Interviewer: How can a small protein grip a helical surface where greasy side chains lie among charged ones? The target is a carrier domain-containing protein from Dyadobacter, possibly just one domain of it.

Target: MTQEELLRLAAFLEQTAETNEDTEFDSSQDYLVEELIRLVKEKGKTSIVEDFETPYVHPMITVQKWVEELKLLVAQTLGEQTAS

Starting binder: SAEEDLEIAEEVMLEALGDYPEERRWVRRLARRLRRVSSGLSSEVVIAIFFSLVYLRLVKRGIISAEELSELFREFKRRRRERRQ

The two are predicted to dock like this:
Amino acid sequence: MTQEELLRLAAFLEQTAETNEDTEFDSSQDYLVEELIRLVKEKGKTSIVEDFETPYVHPMITVQKWVEELKLLVAQTLGEQTAS
Amino acid sequence: SAEEDLEIAEEVMLEALGDYPEERRWVRRLARRLRRVSSGLSSEVVIAIFFSLVYLRLVKRGIISAEELSELFREFKRRRRERRQ
Repeated sequence: MTQEELLRLAAFLEQTAETNEDTEFDSSQDYLVEELIRLVKEKGKTSIVEDFETPYVHPMITVQKWVEELKLLVAQTLGEQTAS
Repeated sequence: SAEEDLEIAEEVMLEALGDYPEERRWVRRLARRLRRVSSGLSSEVVIAIFFSLVYLRLVKRGIISAEELSELFREFKRRRRERRQ
């Protein structure tokens, strides 16, 4: 995955409520979802499974944690490419 | 299976988004993409990604509330459990 692709993926995950004009999905957003999946496969995220089976945690706390884990995964991958 | 769980999650979301045609279309595209690329991932990981992206697209943008998403996730888990019986 290229640095440019990773930067676009990071921006996708950092979307804000101010972006109200995101009504047109282009093919690059489809591509970004597929690249996110490949990254998750490569890094082997197992904490998600444990969180999924924790019945007493409020679901939004769990989902927010997953979102932050995905953002961190992308940021770490960018750091690895920049350091090389 | 991840395909069965995605079908349930998509159905739960579409029932909630009855008056939001653009968001319904977005959810359908997401589920389709995940089905194509989910081979080799556990069902739980695929569902976590689905709801994470739903959170970013619908909750962070104010289309549904965090409480609504929580209820939908609980409903997903309930239907998933029933189907596995």

Designer: It has to cover the hydrophobic patches while accommodating the charges around them. Every structure and binding change here is computed, not measured.

Interviewer: Take the binder mutant Arg33Ile+Leu34Gly. Is predicted binding lower or higher?

Designer: Higher, so it becomes the parent. On the binder's second helix, Arg33 forms a salt bridge with target Asp30; isoleucine gives that up but lies against target Asp30, Val33 and Glu34. Gly34 keeps only a trace of leucine's contact with target Ile37. Broader packing may outweigh the lost charge pair, though neither substitution is tested alone.

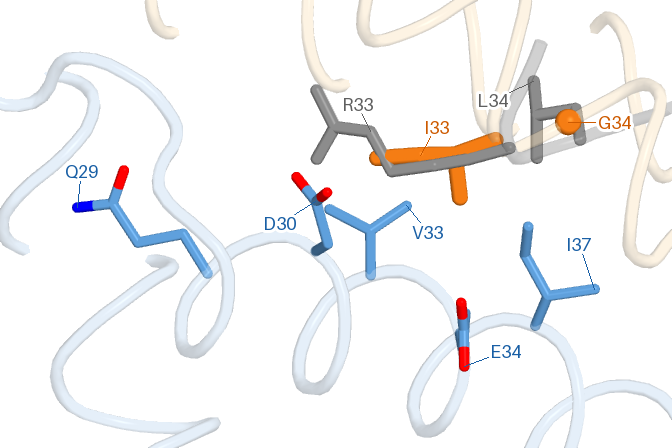
Arg33Ile+Leu34Gly near target Asp30, Val33, Glu34 and Ile37, with old side chains gray, new ones orange and target residues blue. Dashes in these pictures mark polar contacts in a single prediction; the description keeps to bonds found in a majority of the models.

Interviewer: What consequence does Leu41Gln+Phe73Asp have?

Designer: Predicted binding becomes much weaker, with no reliable docking. In the parent, loop residue Leu41 touches target Lys41, and Phe73, on the fourth helix, meets target Phe52, Pro59 and Trp66. A carboxylate among those rings is probably costly, although glutamine may contribute.

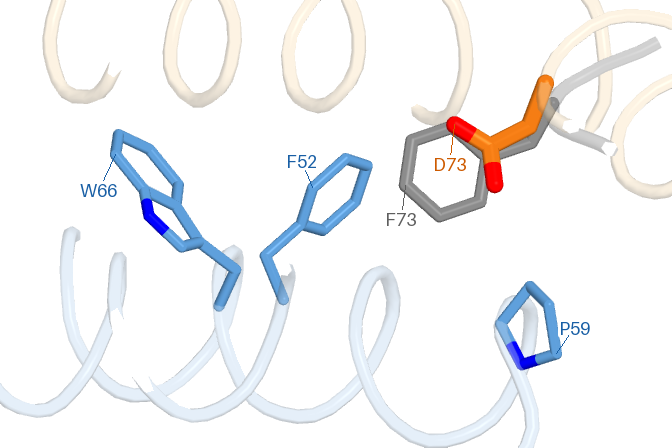
Phe73Asp beside target Phe52, Pro59 and Trp66.

Interviewer: How does Arg25Leu+Leu69Lys fare against the parent?

Designer: Far worse in the prediction, and its placement is uncertain. Binder Arg25 has no lasting target contact to lose, whereas Leu69 rests on target Met60. I suspect the charge replacing that hydrophobic partner.

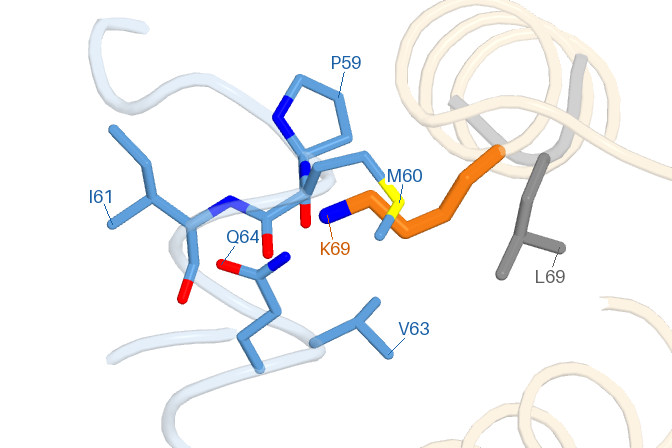
Leu69Lys, overlaid on the parent's pose, near target Pro59, Met60 and Val63.

Interviewer: Which way does affinity move with Ile49Phe+Ala66Glu?

Designer: Sharply downward, as modelled. On the binder's third helix, Ile49 meets target Ile37 and Val40; phenylalanine instead meets Val33, Leu36 and Ile37. Binder position 66 stays on target Met60, and its glutamate adds a hydrogen bond to target Gln64. Elsewhere, binder Glu23 approaches the like-charged target Asp22. The ring may shift the fit unfavorably, but the causes are entangled.

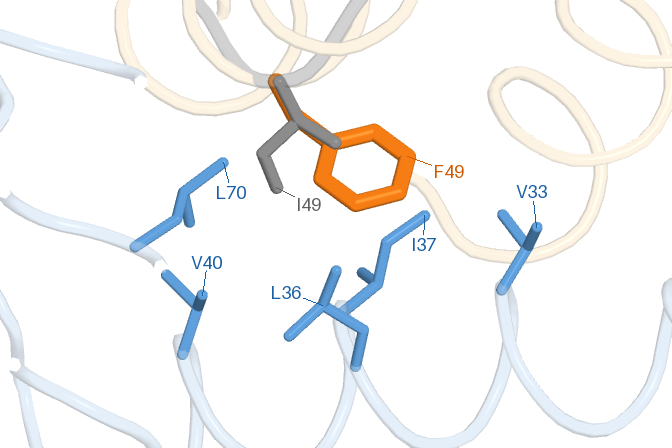
Ile49Phe among target Val33, Leu36, Ile37 and Val40.

Interviewer: Is binding lower or higher after Arg29Asn+Leu41Phe+Arg57Lys?

Designer: Lower, by prediction. Binder position 29 trades its salt bridge with target Asp30 for contact with target Phe25. The binder's Phe41 adds target Ile37, and its Lys57 reaches target Thr23, where arginine only grazes Thr16. The lost bridge may matter, yet binder Arg32 now pairs with that aspartate, so the explanation is incomplete.

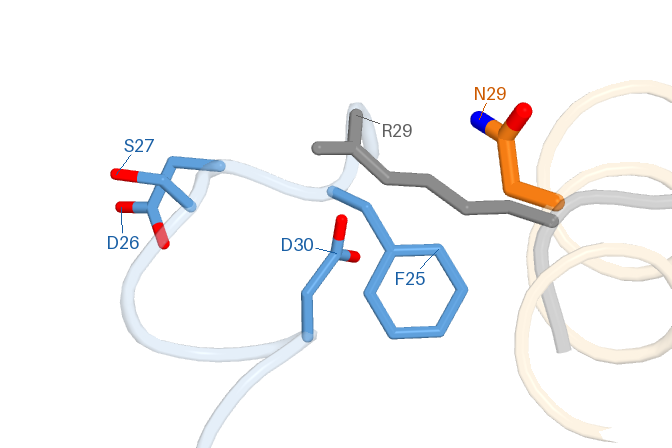
Arg29Asn near target Phe25 and Asp30.

Interviewer: What does Leu56Phe do to binding?

Designer: It is predicted to weaken greatly, leaving no convincing complex. Leu56, on the binder's third helix, nestles against target Leu13, Thr16 and Val67. Phenylalanine is also hydrophobic, so this single substitution suggests that the spot demands a particular shape.

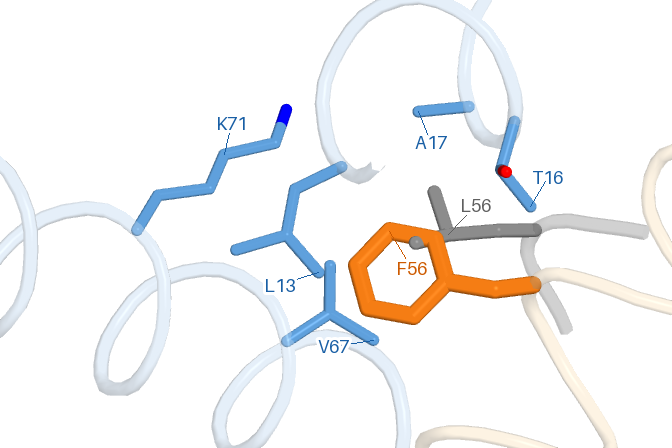
Leu56Phe beside target Leu13, Thr16 and Val67.

Interviewer: How does Ile49Leu+Leu56Ala+Phe76Pro compare with the parent?

Designer: It fares far worse computationally, with no dependable pose. The branching changes against target Ile37 and Val40, alanine shortens the reach toward target Leu13 and Val67, and proline replaces a ring lying on target Phe52. Proline could also distort the fourth helix. Any of these might be responsible.

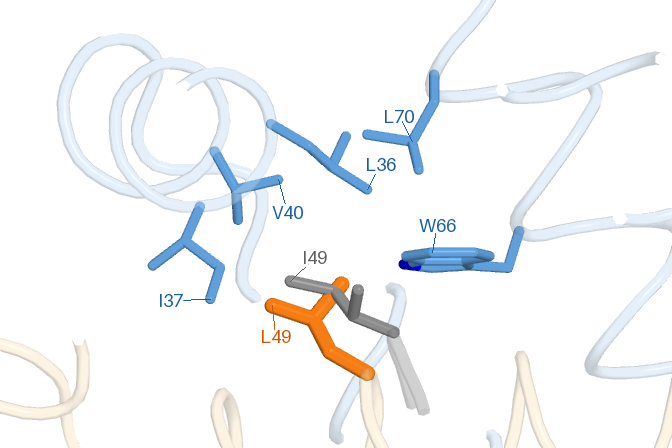
Ile49Leu near target Ile37, Val40 and Leu70.

Interviewer: Where does affinity go with Leu69Ile+Phe76Pro?

Designer: Predicted affinity falls steeply, and the docking is again unresolved. The parent's Leu69 and Phe76 cover target Met60 and Phe52, respectively. Proline, which lacks the backbone hydrogen a helix needs, is the likelier culprit, but isoleucine's different branching cannot be excused.

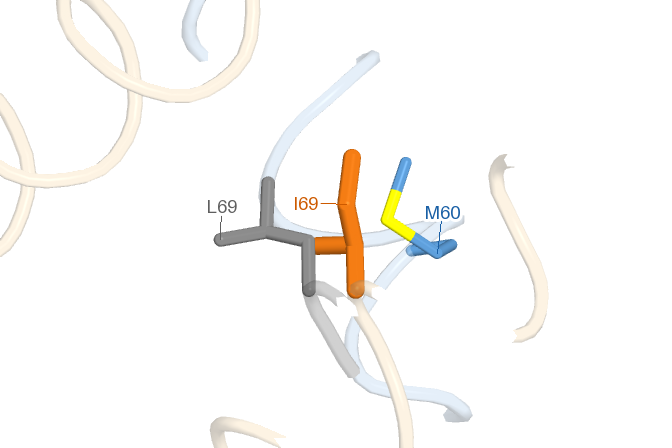
Leu69Ile, overlaid on the parent's pose, beside target Met60.

Interviewer: Lower or higher after Leu56Lys+Ala66Ile?

Designer: Much lower in the model, without a trustworthy arrangement. Lysine would bring charge to target Leu13 and Val67, while isoleucine adds bulk where alanine meets target Met60. Aromatic, small and charged replacements for binder Leu56 all accompany large losses, consistent with a snug aliphatic fit, though only phenylalanine is tested alone.

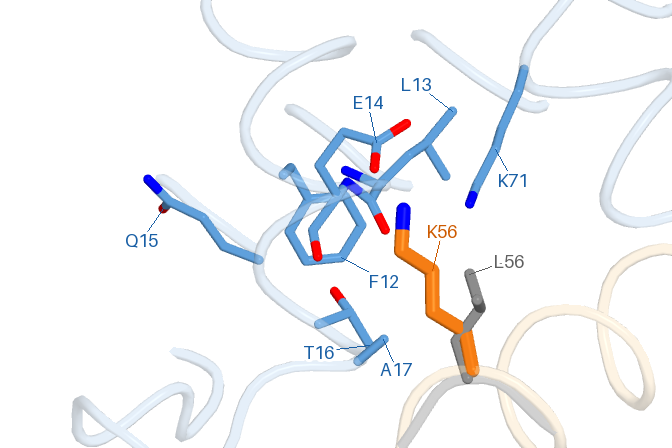
Leu56Lys, overlaid on the parent's pose, near target Leu13, Thr16 and Ala17.

Interviewer: What follows from Tyr55Ile+Lys60Thr+Arg80Leu?

Designer: Much weaker predicted binding. Binder Tyr55 spans target Met60, Val63, Gln64 and Val67 and hydrogen-bonds to that glutamine; isoleucine merely brushes Val63. Binder position 80 loses both target Phe52 and a salt bridge to target Glu53. The binder's Thr60 finds target Thr19 where lysine has no stable partner, but that seems poor compensation.

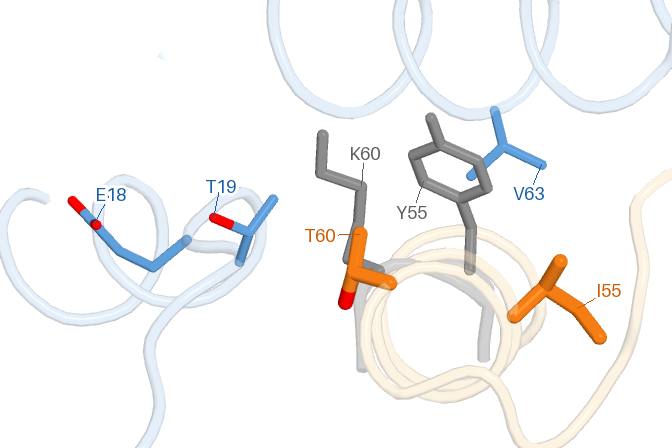
Tyr55Ile+Lys60Thr, with the parent overlaid on the new pose, near target Glu18, Thr19 and Val63.

Interviewer: How does Arg29Lys+Glu44Gln fare?

Designer: Worse than the parent, as predicted. Binder Gln44 keeps glutamate's contacts with target Val49 and Phe52 and removes a charge near target Glu53, which looks helpful. Binder Lys29, however, only skims target Asp30 and loses the salt bridge. Both mutants lacking Arg29 decline, hinting that arginine suits this position.

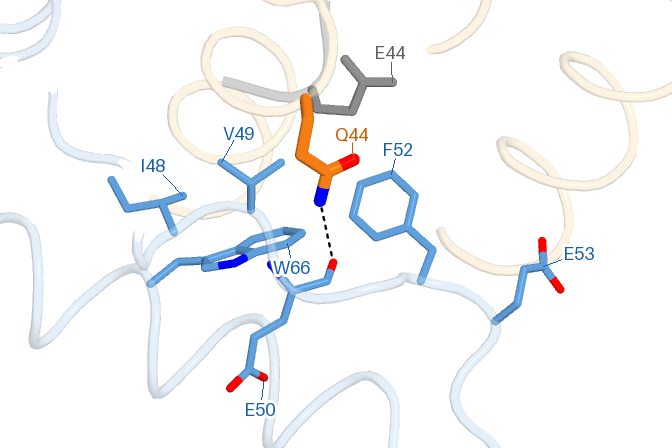
Glu44Gln near target Val49, Phe52 and Glu53.

Interviewer: Which direction does affinity take with Glu23Ala?

Designer: Upward in the prediction, making this the new parent. Glu23, on the binder's second helix, has no consistent target partner, while alanine sits against target Phe25. Binder Glu22 and Arg57 also reach that ring, and the arginine hydrogen-bonds to target Gln29. Removing a carboxylate plausibly lets the binder settle closer to this acidic loop.

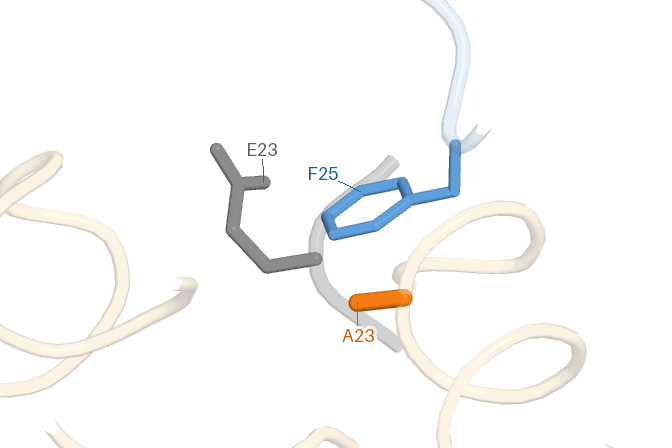
Glu23Ala beside target Phe25.

Interviewer: Is binding lower or higher after Glu22Arg?

Designer: Neither; predicted binding is essentially the same, and the parent stays. Binder position 22 moves from target Phe25 to target Asp22, without a salt bridge. Binder Arg57 also leaves the ring, for target Phe12 and Gln15. The exchanges apparently balance.

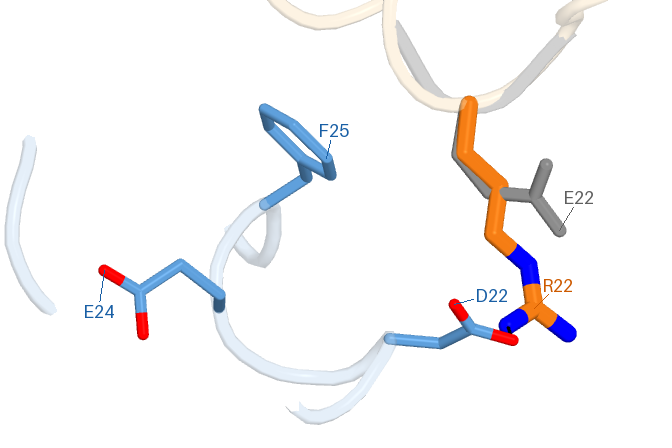
Glu22Arg near target Asp22, Glu24 and Phe25.

Interviewer: What consequence does Ser52Ala have?

Designer: Essentially none for computed binding, so it is not kept. On the binder's third helix, serine touches target Val67, and alanine touches both Val67 and Trp66. The hydroxyl seems dispensable, and the extra contact brings no clear gain.

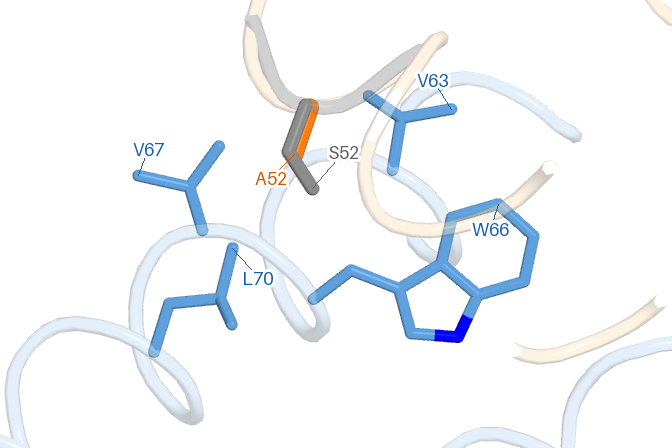
Ser52Ala beside target Trp66 and Val67.

Interviewer: How does Ala48Trp+Arg61Thr compare?

Designer: It is predicted to fare far worse. Binder Ala48 fits against target Ile48 and Trp66. Tryptophan adds target Val40, Glu69 and Leu70, plus a hydrogen bond to the backbone of target Trp66. But binder Glu22 and Ala23 lose target Phe25, and the binder's loop residue 61, now threonine, touches target Asn20 without arginine's hydrogen bond to its backbone. The bulky ring may pry the partners apart elsewhere, though threonine could share the blame.

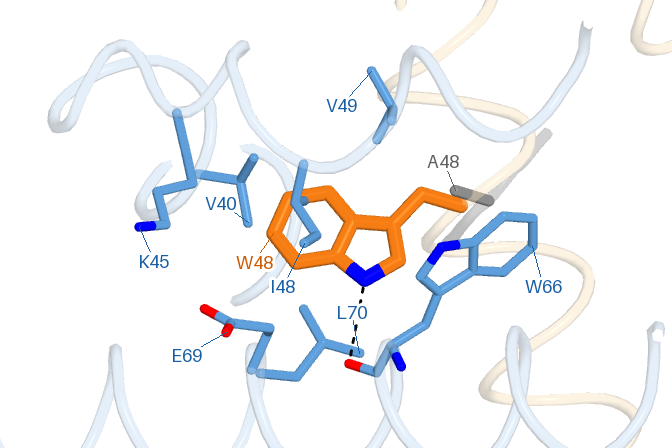
Ala48Trp among target Val40, Ile48, Trp66 and Leu70.

Interviewer: Which way does affinity move with Glu22Arg+Val37Ala+Lys77Phe?

Designer: Upward, as computed, and the mutant is kept. Binder Arg22 remains on target Phe25 this time. Binder Ala37 preserves valine's contact with target Ile37 and its backbone hydrogen bond to target Lys41. On the fourth helix, Phe77 lies against target Phe52 and Glu53, where lysine hardly reaches the ring. Binder Arg81 gains a salt bridge to target Glu53, while binder Phe73 shifts from target Phe52 toward Val63. Glu22Arg alone is neutral, so the new aromatic packing is an attractive explanation, but it is not isolated.

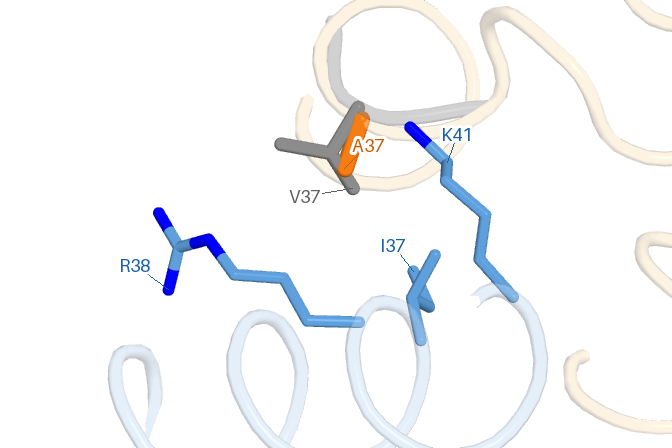
Val37Ala near target Ile37, Arg38 and Lys41.

Interviewer: Which design comes out best overall?

Designer: That last mutant, carrying Glu22Arg+Glu23Ala+Arg33Ile+Leu34Gly+Val37Ala+Lys77Phe. Its modelled interface is confident, and its predicted binding far exceeds the starting binder's.

Final binder: SAEEDLEIAEEVMLEALGDYPRARRWVRRLARIGRRASSGLSSEVVIAIFFSLVYLRLVKRGIISAEELSELFREFFRRRRERRQ

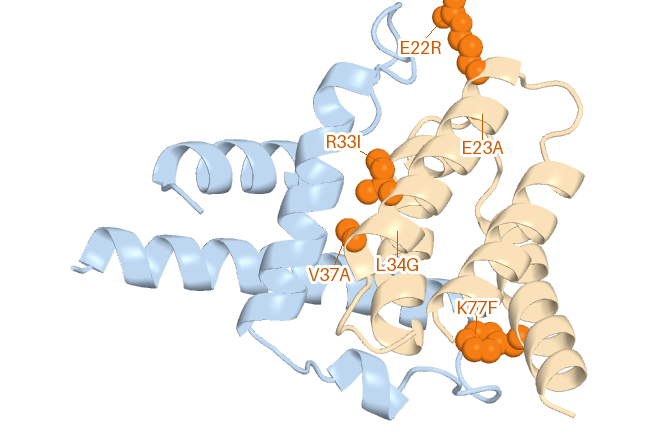
The final complex, with target pale blue, binder pale orange and side chains that differ from the start as orange spheres.

Interviewer: What does this target want from a binder?

Designer: The predictions favor a closely fitted hydrophobic center. On the binder's third helix, that means Leu56 against target Leu13 and Val67, Ile49 against target Ile37 and Val40, small Ala48 against target Trp66, and Tyr55 bonding to target Gln64. On the fourth, they favor Leu69 on target Met60, Phe73 on target Pro59 and Trp66, and Phe76 and Phe77 on target Phe52.

Along the edges, they favor binder Ala23 beside target Phe25, binder Ile33 over target Val33, and arginines at binder positions 29 and 81 facing target Asp30 and Glu53. They disfavor larger rings at binder positions 48, 49 and 56, charges on the hydrophobic patches, and proline within the fourth helix. Most of these preferences are inferred from combined substitutions; the most direct evidence supports keeping Leu56 and choosing alanine over glutamate at binder position 23.